Scientist: What is the target here, and where on it does the binder sit?

Colleague: The target is a Matrin-type domain-containing protein from Enterobacterales, possibly one domain of a longer chain. The binder, a 94-residue minibinder, covers a loop running from Asn21 to Tyr30, a C-terminal stretch around Gly127 to Glu134 that includes Trp131, and helix residues such as Glu75, Ile78 and Ile82. Every structure and binding effect we discuss comes from computation; nobody has measured them.

Scientist: These are the two sequences we start from.
Target: MALKRDKHDAVFSELVRERTNWCCDYCGNYFHHDHGNLHCSHFKSRRYKATRYHPFNAFAHCAGCHRKLGEDPYEFTIHANITYGEMTIDRVAHLAAVPIRLKPWQMDEIYQHMKTERKRLRELRAGGNIWRIEFTLPDWYQEGITYRMGEAA
Starting binder, our first template: DDDDDDDIDILAKSFRHLSPKNRRKRRFFLRFAREIIKEAREYKKENGDLSFETIDQLLRKFVKKLEKDEDDPSIIFYFANKLSLALYAIVREQ

In silico complex, binder last:
Amino acid sequence: MALKRDKHDAVFSELVRERTNWCCDYCGNYFHHDHGNLHCSHFKSRRYKATRYHPFNAFAHCAGCHRKLGEDPYEFTIHANITYGEMTIDRVAHLAAVPIRLKPWQMDEIYQHMKTERKRLRELRAGGNIWRIEFTLPDWYQEGITYRMGEAA
Amino acid sequence: DDDDDDDIDILAKSFRHLSPKNRRKRRFFLRFAREIIKEAREYKKENGDLSFETIDQLLRKFVKKLEKDEDDPSIIFYFANKLSLALYAIVREQ
């Protein structure tokens, strides 16, 4: 059974693709007028809630690159390390291994934060920004889950 | 100096799947990117951090240089995105 997609996944996918100005993170091709062919691709599976919405666990990949990297995990790891750096990707991988349960109010905070970031990116694009713009998640999600790894042990 | 060379090597690796006909453009873009990366590292060294506003100004400078010689927005977006990743990596360093 594939994981169900919800409003959080929809906004996250939009952020991941918008931050690149609708360019594939792997091949670099521009998809601004063909949004359906640029996908939100996760390095660590969406099943891992600790990293499902982590900005550095996701990539904008065109359909061809998404399929290619899905079939070649070694190449995906190289690509991820080149994109965000080995230290960052190692942190993401460790975070993904931490079991967490997100309460409804935590999910709502994540959602509201992502909507605010989407507005900020849209305003920067309207102002003429054509390059990559990073977005964030709430600190407790993006950074604080690292400390919960030590507690889980 | 050595950090600047490492930054450029990492950036160049991200271009490894470019078509052969774009190789000459790649070298020119990397030369411009080297200047921007050096400026970013000098700014961080002098100020202790590298703000998103400064990154925005550096990327505007880079894009302005590219626009003098390149009309295709997809090529400009590609190189600007890769340089942006490199600059944000510098922000994340201790």
We are deciding which designs to keep, so should the p.Arg60His candidate bind the target worse than the template?

Colleague: No, about the same is predicted, so the template stays. Arg60, on the binder's helix 3, packs against target Trp131, and His60 does too. Binder Ser74 loses its contact with target Tyr30, at no evident cost. Histidine is also polar and can stack on an aromatic ring, which may be why the swap is neutral.

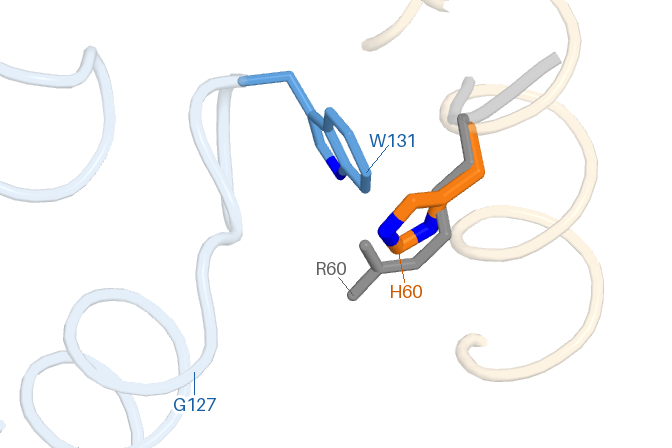
Close-up of p.Arg60His, with the old side chain in gray, the new one in orange and target residues Gly127 and Trp131 in blue. In every panel, a dashed line is a polar contact in that particular model; the text goes by what most predictions agree on, which may be fewer bonds.

Scientist: Is the p.Arg16Lys candidate a weaker or stronger partner for the target?

Colleague: Apparently neither; predicted binding is about level, and the template stays. Arg16 sits in a binder loop and forms a salt bridge with target Glu75. The model of the lysine version is too uncertain to read contacts from. Lysine keeps the positive charge, which would fit a neutral result.

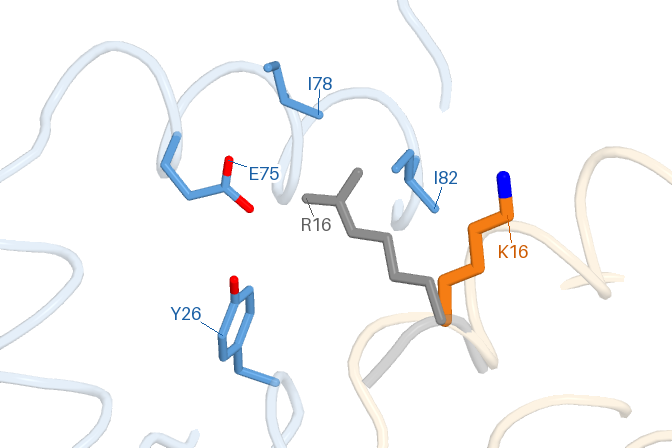
Close-up of p.Arg16Lys with target residues Tyr26, Glu75, Ile78 and Ile82.

Scientist: I'm planning to introduce p.Leu59Met. What happens to binding?

Colleague: Binding is predicted to increase by a large margin, and this candidate becomes the template. Residue 59, on helix 3, packs on target Trp131 before and after. Binder Ser84 now reaches Trp131 as well, while Asn81 loses a hydrogen bond to the backbone of target Arg132. Methionine's longer, more flexible chain may suit the broad tryptophan, though the contacts don't account for so large a gain.

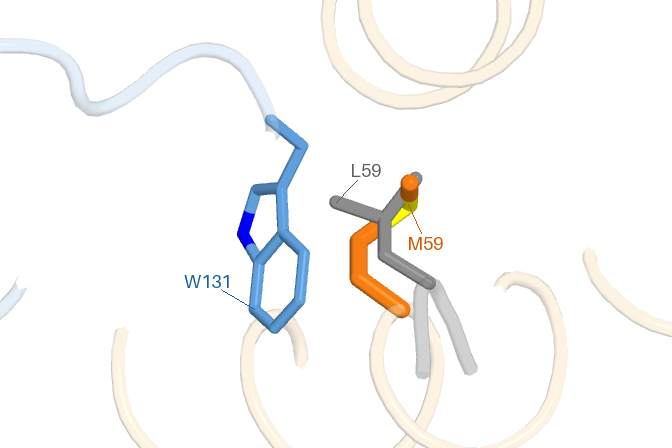
Close-up of p.Leu59Met with target residue Trp131.

Scientist: Does p.Glu67Arg hurt the binder's binding?

Colleague: No, it is essentially unchanged in the prediction, and the template stays. Position 67 lies on helix 3 at the margin of the interface, where glutamate and arginine alike only graze target Ile130. With so little contact, even a reversed charge probably has little to act on.

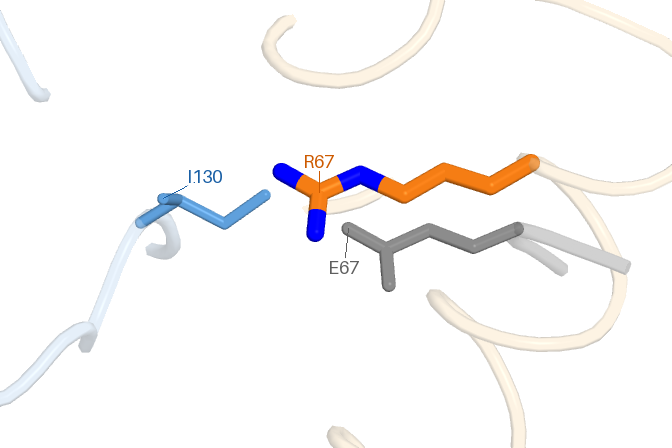
Close-up of p.Glu67Arg with target residue Ile130.

Scientist: Is this binder improved by p.Phe77Ile?

Colleague: It appears so: stronger binding is predicted, and this is the new template. Phe77, on helix 4, packs on target Cys23, Tyr30 and Ile130. Ile77 keeps Tyr30 and Ile130 but gives up Cys23, and Asn81 regains its hydrogen bond to the Arg132 backbone. The smaller side chain perhaps fits this greasy patch with less crowding.

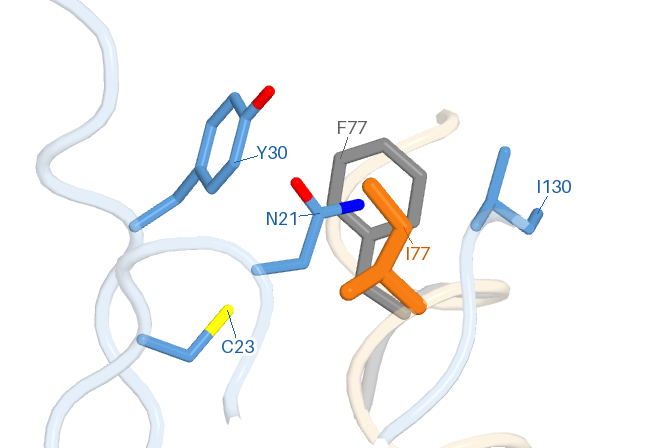
Close-up of p.Phe77Ile with target residues Asn21, Cys23, Tyr30 and Ile130.

Scientist: Is p.Arg60Leu tolerated without loss of affinity?

Colleague: No, some affinity is predicted to be lost, and the template stays. In the current template, Arg60 both packs on target Trp131 and hydrogen-bonds to the backbone of target Gly127. Leu60 keeps the packing only. Leucine's side chain cannot hydrogen-bond, a likely reason for the drop.

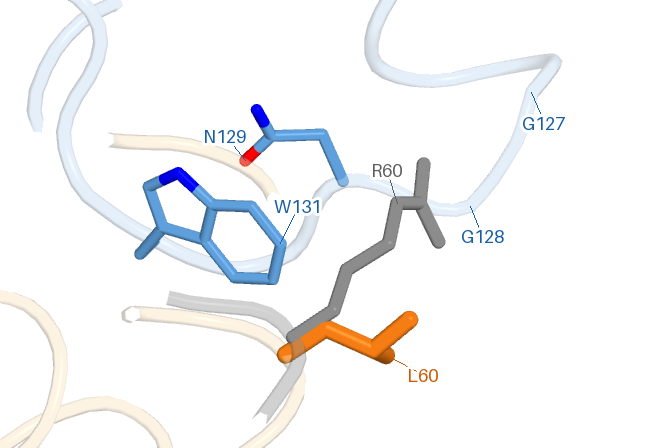
Close-up of p.Arg60Leu with target residues Gly127, Gly128, Asn129 and Trp131.

Scientist: Next is a candidate with four changes: p.Arg16Ile, p.His17Phe, p.Asn81Tyr and p.Tyr88Arg. Should it bind worse than the template?

Colleague: Yes, far worse by prediction, so the template stays. The binder shifts on the target. Ile16 loses the salt bridge with Glu75, and Phe17 trades Tyr26 for Cys27. Tyr81 loses Asn81's hydrogen bonds to the backbones of Thr20 and Arg132, though it gains one to Asp25. Arg88 even adds a salt bridge with Glu134. The lost polar contacts probably outweigh the new ones, but the four changes can't be separated.

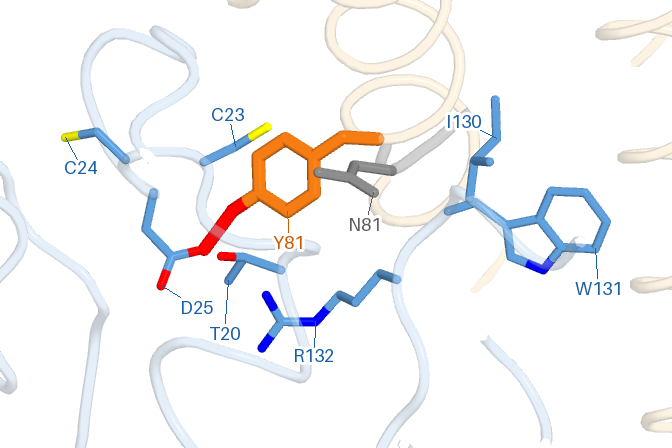
Close-up of p.Asn81Tyr with target residues Thr20, Cys23, Cys24, Asp25, Ile130, Trp131 and Arg132.

Scientist: Is the p.Ser14Ala candidate a weaker or stronger partner?

Colleague: Weaker, it appears from the prediction, and the template stays. Ser14, on helix 1, only brushes target Ile82, and Ala14 makes no lasting contact. The visible losses are elsewhere: His17's hydrogen bond to Tyr26 and Arg60's to the Gly127 backbone. Why so small a change would disturb them isn't clear from the contacts.

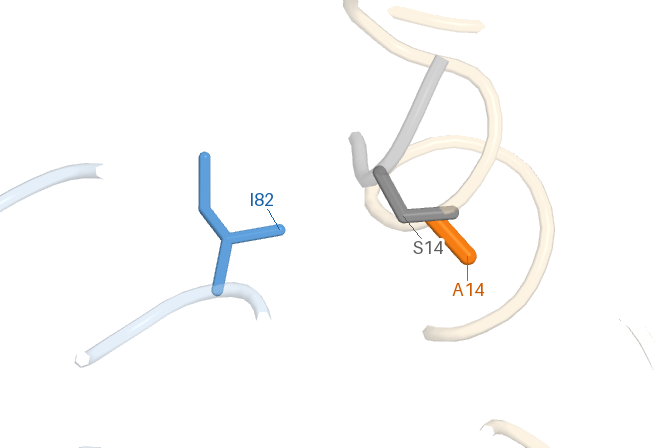
Close-up of p.Ser14Ala with target residue Ile82.

Scientist: I'm planning to introduce p.Lys13Glu. What happens to binding?

Colleague: Binding is predicted to decrease, and the template stays. Lys13, on helix 1, hardly meets target Ile82, whereas Glu13 packs on it, and binder Lys82 gains a hydrogen bond to the Asp25 backbone. Those are gains, so the contacts don't explain the result. The reversed charge is one possible cause.

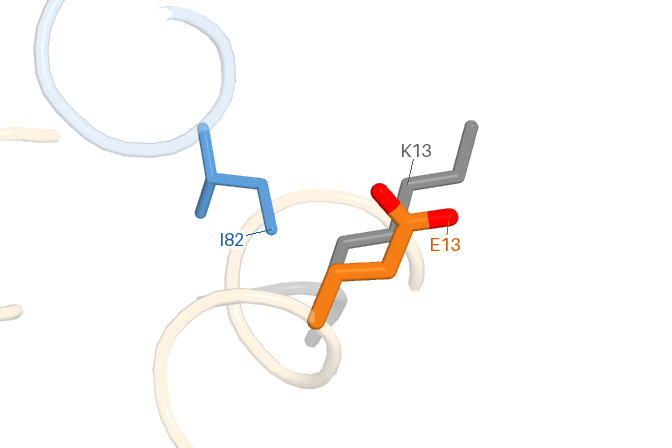
Close-up of p.Lys13Glu with target residue Ile82.

Scientist: Does p.Arg60Ile hurt the binder's binding?

Colleague: Yes, it is predicted to weaken it, and the template stays. As with leucine, Ile60 still packs on Trp131 but loses the hydrogen bond to the Gly127 backbone. Two greasy side chains now fall short where polar histidine, tried in the first template, was neutral. That suggests polarity matters here.

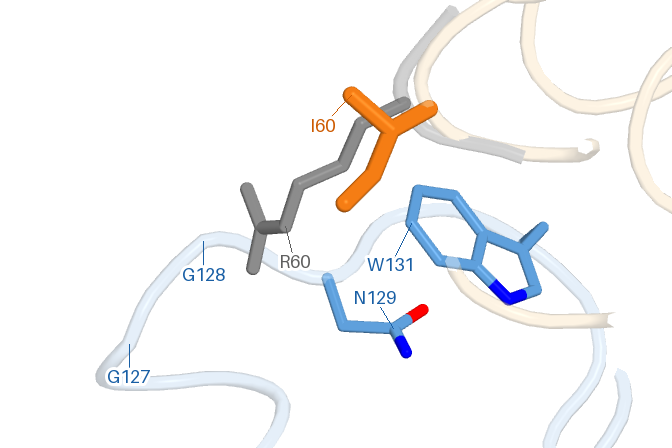
Close-up of p.Arg60Ile with target residues Gly127, Gly128, Asn129 and Trp131.

Scientist: Is the binder improved by p.Arg16Tyr, p.His17Tyr, p.Asn81Arg and p.Leu85Asn together?

Colleague: It appears not; binding is predicted to worsen greatly, and the template stays. No reliable pose comes out, so the new contacts are unknown. At stake are Arg16's salt bridge with Glu75, His17's contacts with Tyr26, Asn81's backbone hydrogen bonds, and Leu85's packing on Thr83, Tyr84 and Arg132. Polar asparagine is a poor substitute for leucine in packing, but no single change can be blamed.

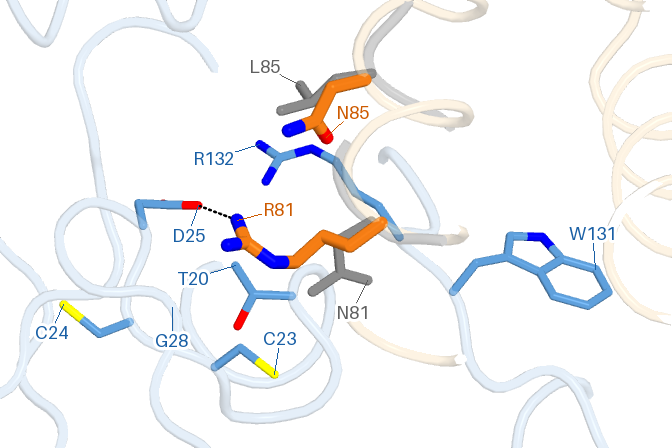
Close-up of p.Asn81Arg and p.Leu85Asn with target residues Thr20, Cys23, Cys24, Asp25, Gly28, Trp131 and Arg132.

Scientist: Is the combination p.Arg16Lys, p.Asp56Asn, p.Arg60Glu and p.Tyr88Arg tolerated without loss of affinity?

Colleague: No, a large loss is predicted, and the template stays. Again the pose is unreliable. p.Arg16Lys alone was neutral in the first template, so suspicion shifts to the other three without settling on one. Asp56 only skims Asn129 and Trp131; Tyr88 packs on Glu134. At position 60, glutamate reverses the charge of a residue that touches both Gly127 and Trp131.

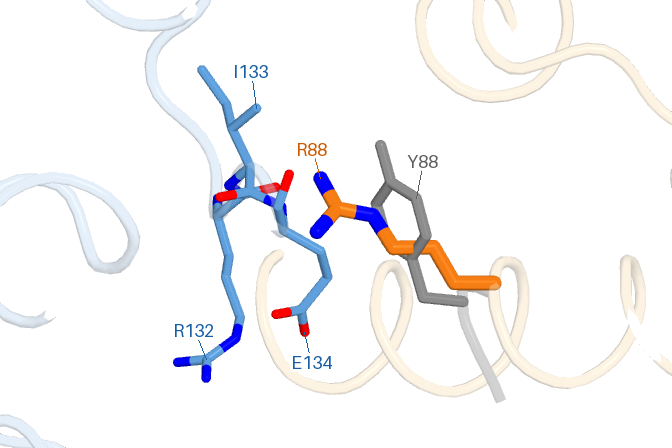
Close-up of p.Tyr88Arg, the variant laid onto the earlier design's pose, with target residues Arg132, Ile133 and Glu134.

Scientist: Should the candidate with p.Arg16Asn, p.Leu85Phe and p.Tyr88Leu bind worse than the template?

Colleague: Yes, far worse is the prediction, and the template stays. Phe85 keeps Leu85's contacts with Thr83, Tyr84 and Arg132, and Leu88 still packs on Glu134. Asn16, however, loses the salt bridge with Glu75 and the packing on Ile78. Contacts from Asn81 and Ser84 to Arg132 go too, as does Arg92's with Phe56. Losing the charge at 16 may contribute, but the changes came together.

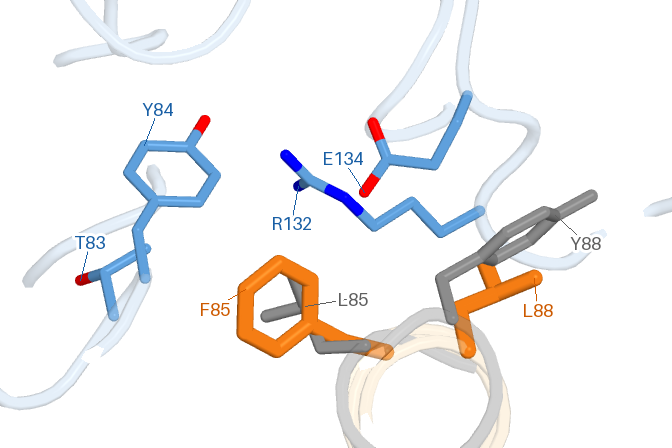
Close-up of p.Leu85Phe and p.Tyr88Leu with target residues Thr83, Tyr84, Arg132 and Glu134.

Scientist: Is the p.Val63Ile candidate weaker or stronger?

Colleague: Weaker, according to the prediction, and the template stays. On helix 3, valine and isoleucine both pack on target Ile130 and Trp131. But Arg60 loses its hydrogen bond to Gly127, Ser84 its contact with Arg132, and Arg92 its contact with Phe56. The bulkier side chain may push neighbors out of place.

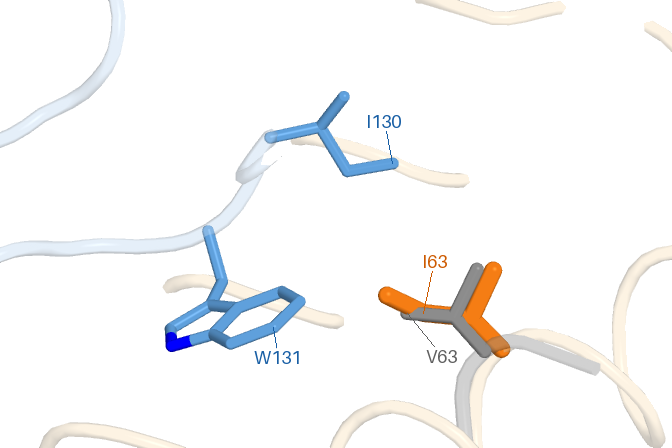
Close-up of p.Val63Ile with target residues Ile130 and Trp131.

Scientist: I'm planning to introduce p.Tyr88Gln. What happens to binding?

Colleague: Binding is predicted to increase, and this candidate becomes the template. Residue 88, on helix 4, packs on target Glu134 before and after. A neutral, polar glutamine may simply suit an acidic neighbor better than a tyrosine ring does.

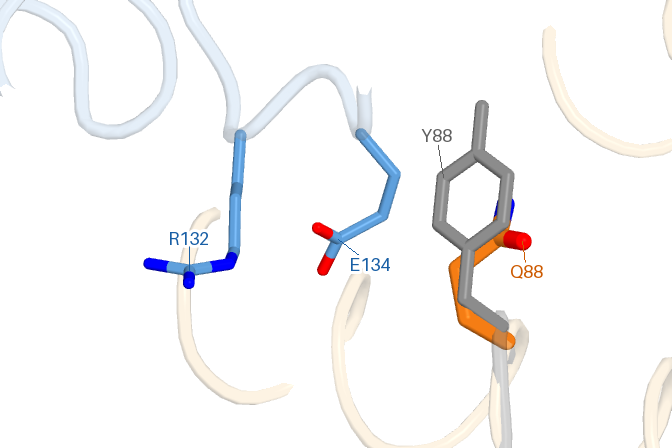
Close-up of p.Tyr88Gln with target residues Arg132 and Glu134.

Scientist: Do p.Asp6Arg, p.Leu18Ala and p.Asn22Ile together hurt binding?

Colleague: No, they are predicted to help, and the trio enters the template. The contacts say little about why. Residue 6, on helix 1, and residue 22, on helix 2, have no lasting target contact before or after. In the loop, Ala18 just grazes Cys27, which Leu18 did not. The credit stays shared.

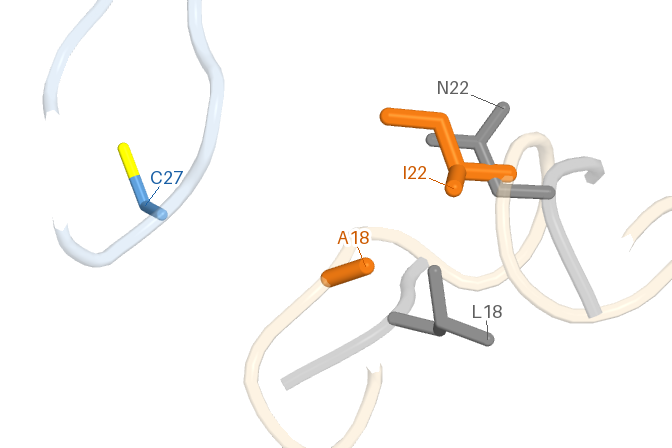
Close-up of p.Leu18Ala and p.Asn22Ile with target residue Cys27.

Scientist: Is the binder improved by p.Tyr78Phe?

Colleague: It appears not; predicted binding hardly moves, and the template stays. Tyr78, on helix 4, packs on target Gly28. Phe78 does too and adds Cys23, while Lys82 gains a hydrogen bond to the Asp25 backbone. The ring seems to do the work here, with the hydroxyl dispensable.

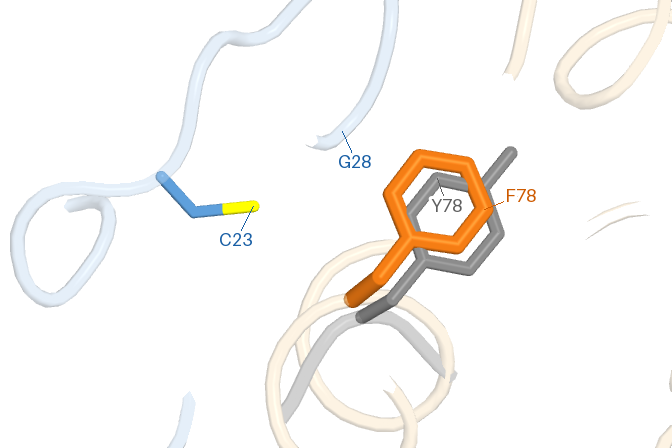
Close-up of p.Tyr78Phe with target residues Cys23 and Gly28.

Scientist: Are p.His17Gly, p.Ser74Gly, p.Arg92Ala and p.Glu93Ala tolerated together without loss of affinity?

Colleague: Yes, and predicted affinity even improves, so this becomes the template. His17 gives up hydrogen bonds to Tyr26 and Glu75, Ser74 most of its contact with Tyr30, and Arg92 its packing on Phe56; Glu93 touched nothing. In return, Arg16 packs on Ile78 and Ile82, and Pro73 on Tyr30. Trimming side chains may let these neighbors settle closer, though the four can't be told apart.

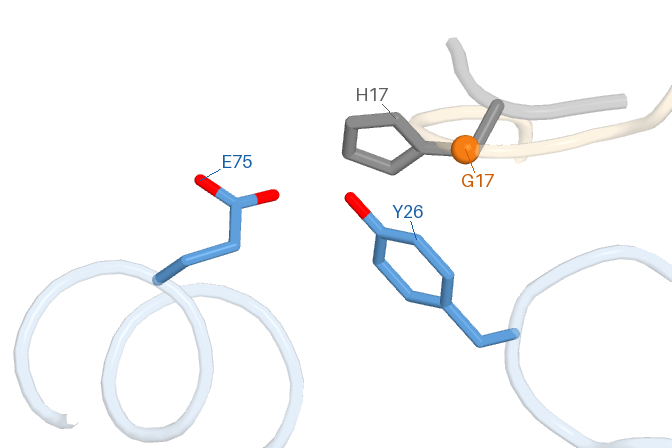
Close-up of p.His17Gly with target residues Tyr26 and Glu75.

Scientist: Which design stands as the overall best?

Colleague: That last template, which is predicted to bind far better than the starting design.
Final binder: DDDDDRDIDILAKSFRGASPKIRRKRRFFLRFAREIIKEAREYKKENGDLSFETIDQLMRKFVKKLEKDEDDPGIIIYFANKLSLALQAIVAAQ

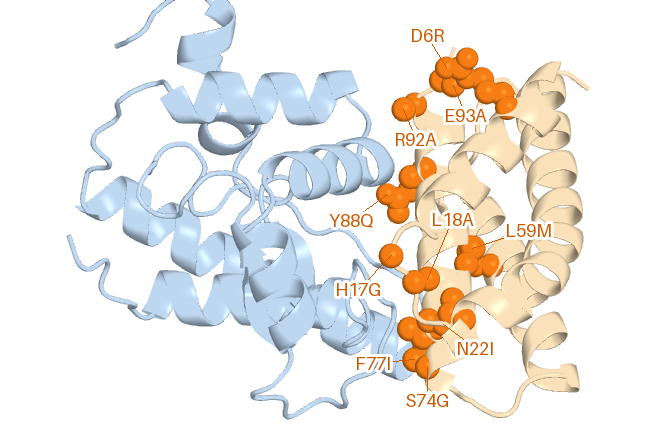
The whole final complex, with the target in pale blue, the binder in pale orange and the side chains that differ from the start as orange spheres.

Scientist: So what does this target want from a binder?

Colleague: Above all, the predictions favor good cover for Trp131. Methionine at 59 is the clearest single gain, valine at 63 beats isoleucine, and position 60 wants a polar side chain that can also pack, with arginine the one kept. Nearby, isoleucine at 77 suits Tyr30 and Ile130 better than phenylalanine, and an aromatic ring at 78 serves the Cys23 and Gly28 side.

At 81, asparagine reaches the backbones of Thr20 and Arg132, and leucine at 85 packs on Thr83 and Arg132. Both look worth keeping, but their replacements were only tried in groups. The same doubt covers position 16: a positive charge facing Glu75 seems wise, since lysine was neutral alone and the uncharged versions failed only in company. At 88, glutamine is favored over tyrosine.

What to avoid is purely greasy side chains at 60, extra bulk at 63, and several simultaneous swaps among the core contacts. Positions 13 and 14 also deserve caution: they scarcely touch the target, yet changing either is predicted to cost binding.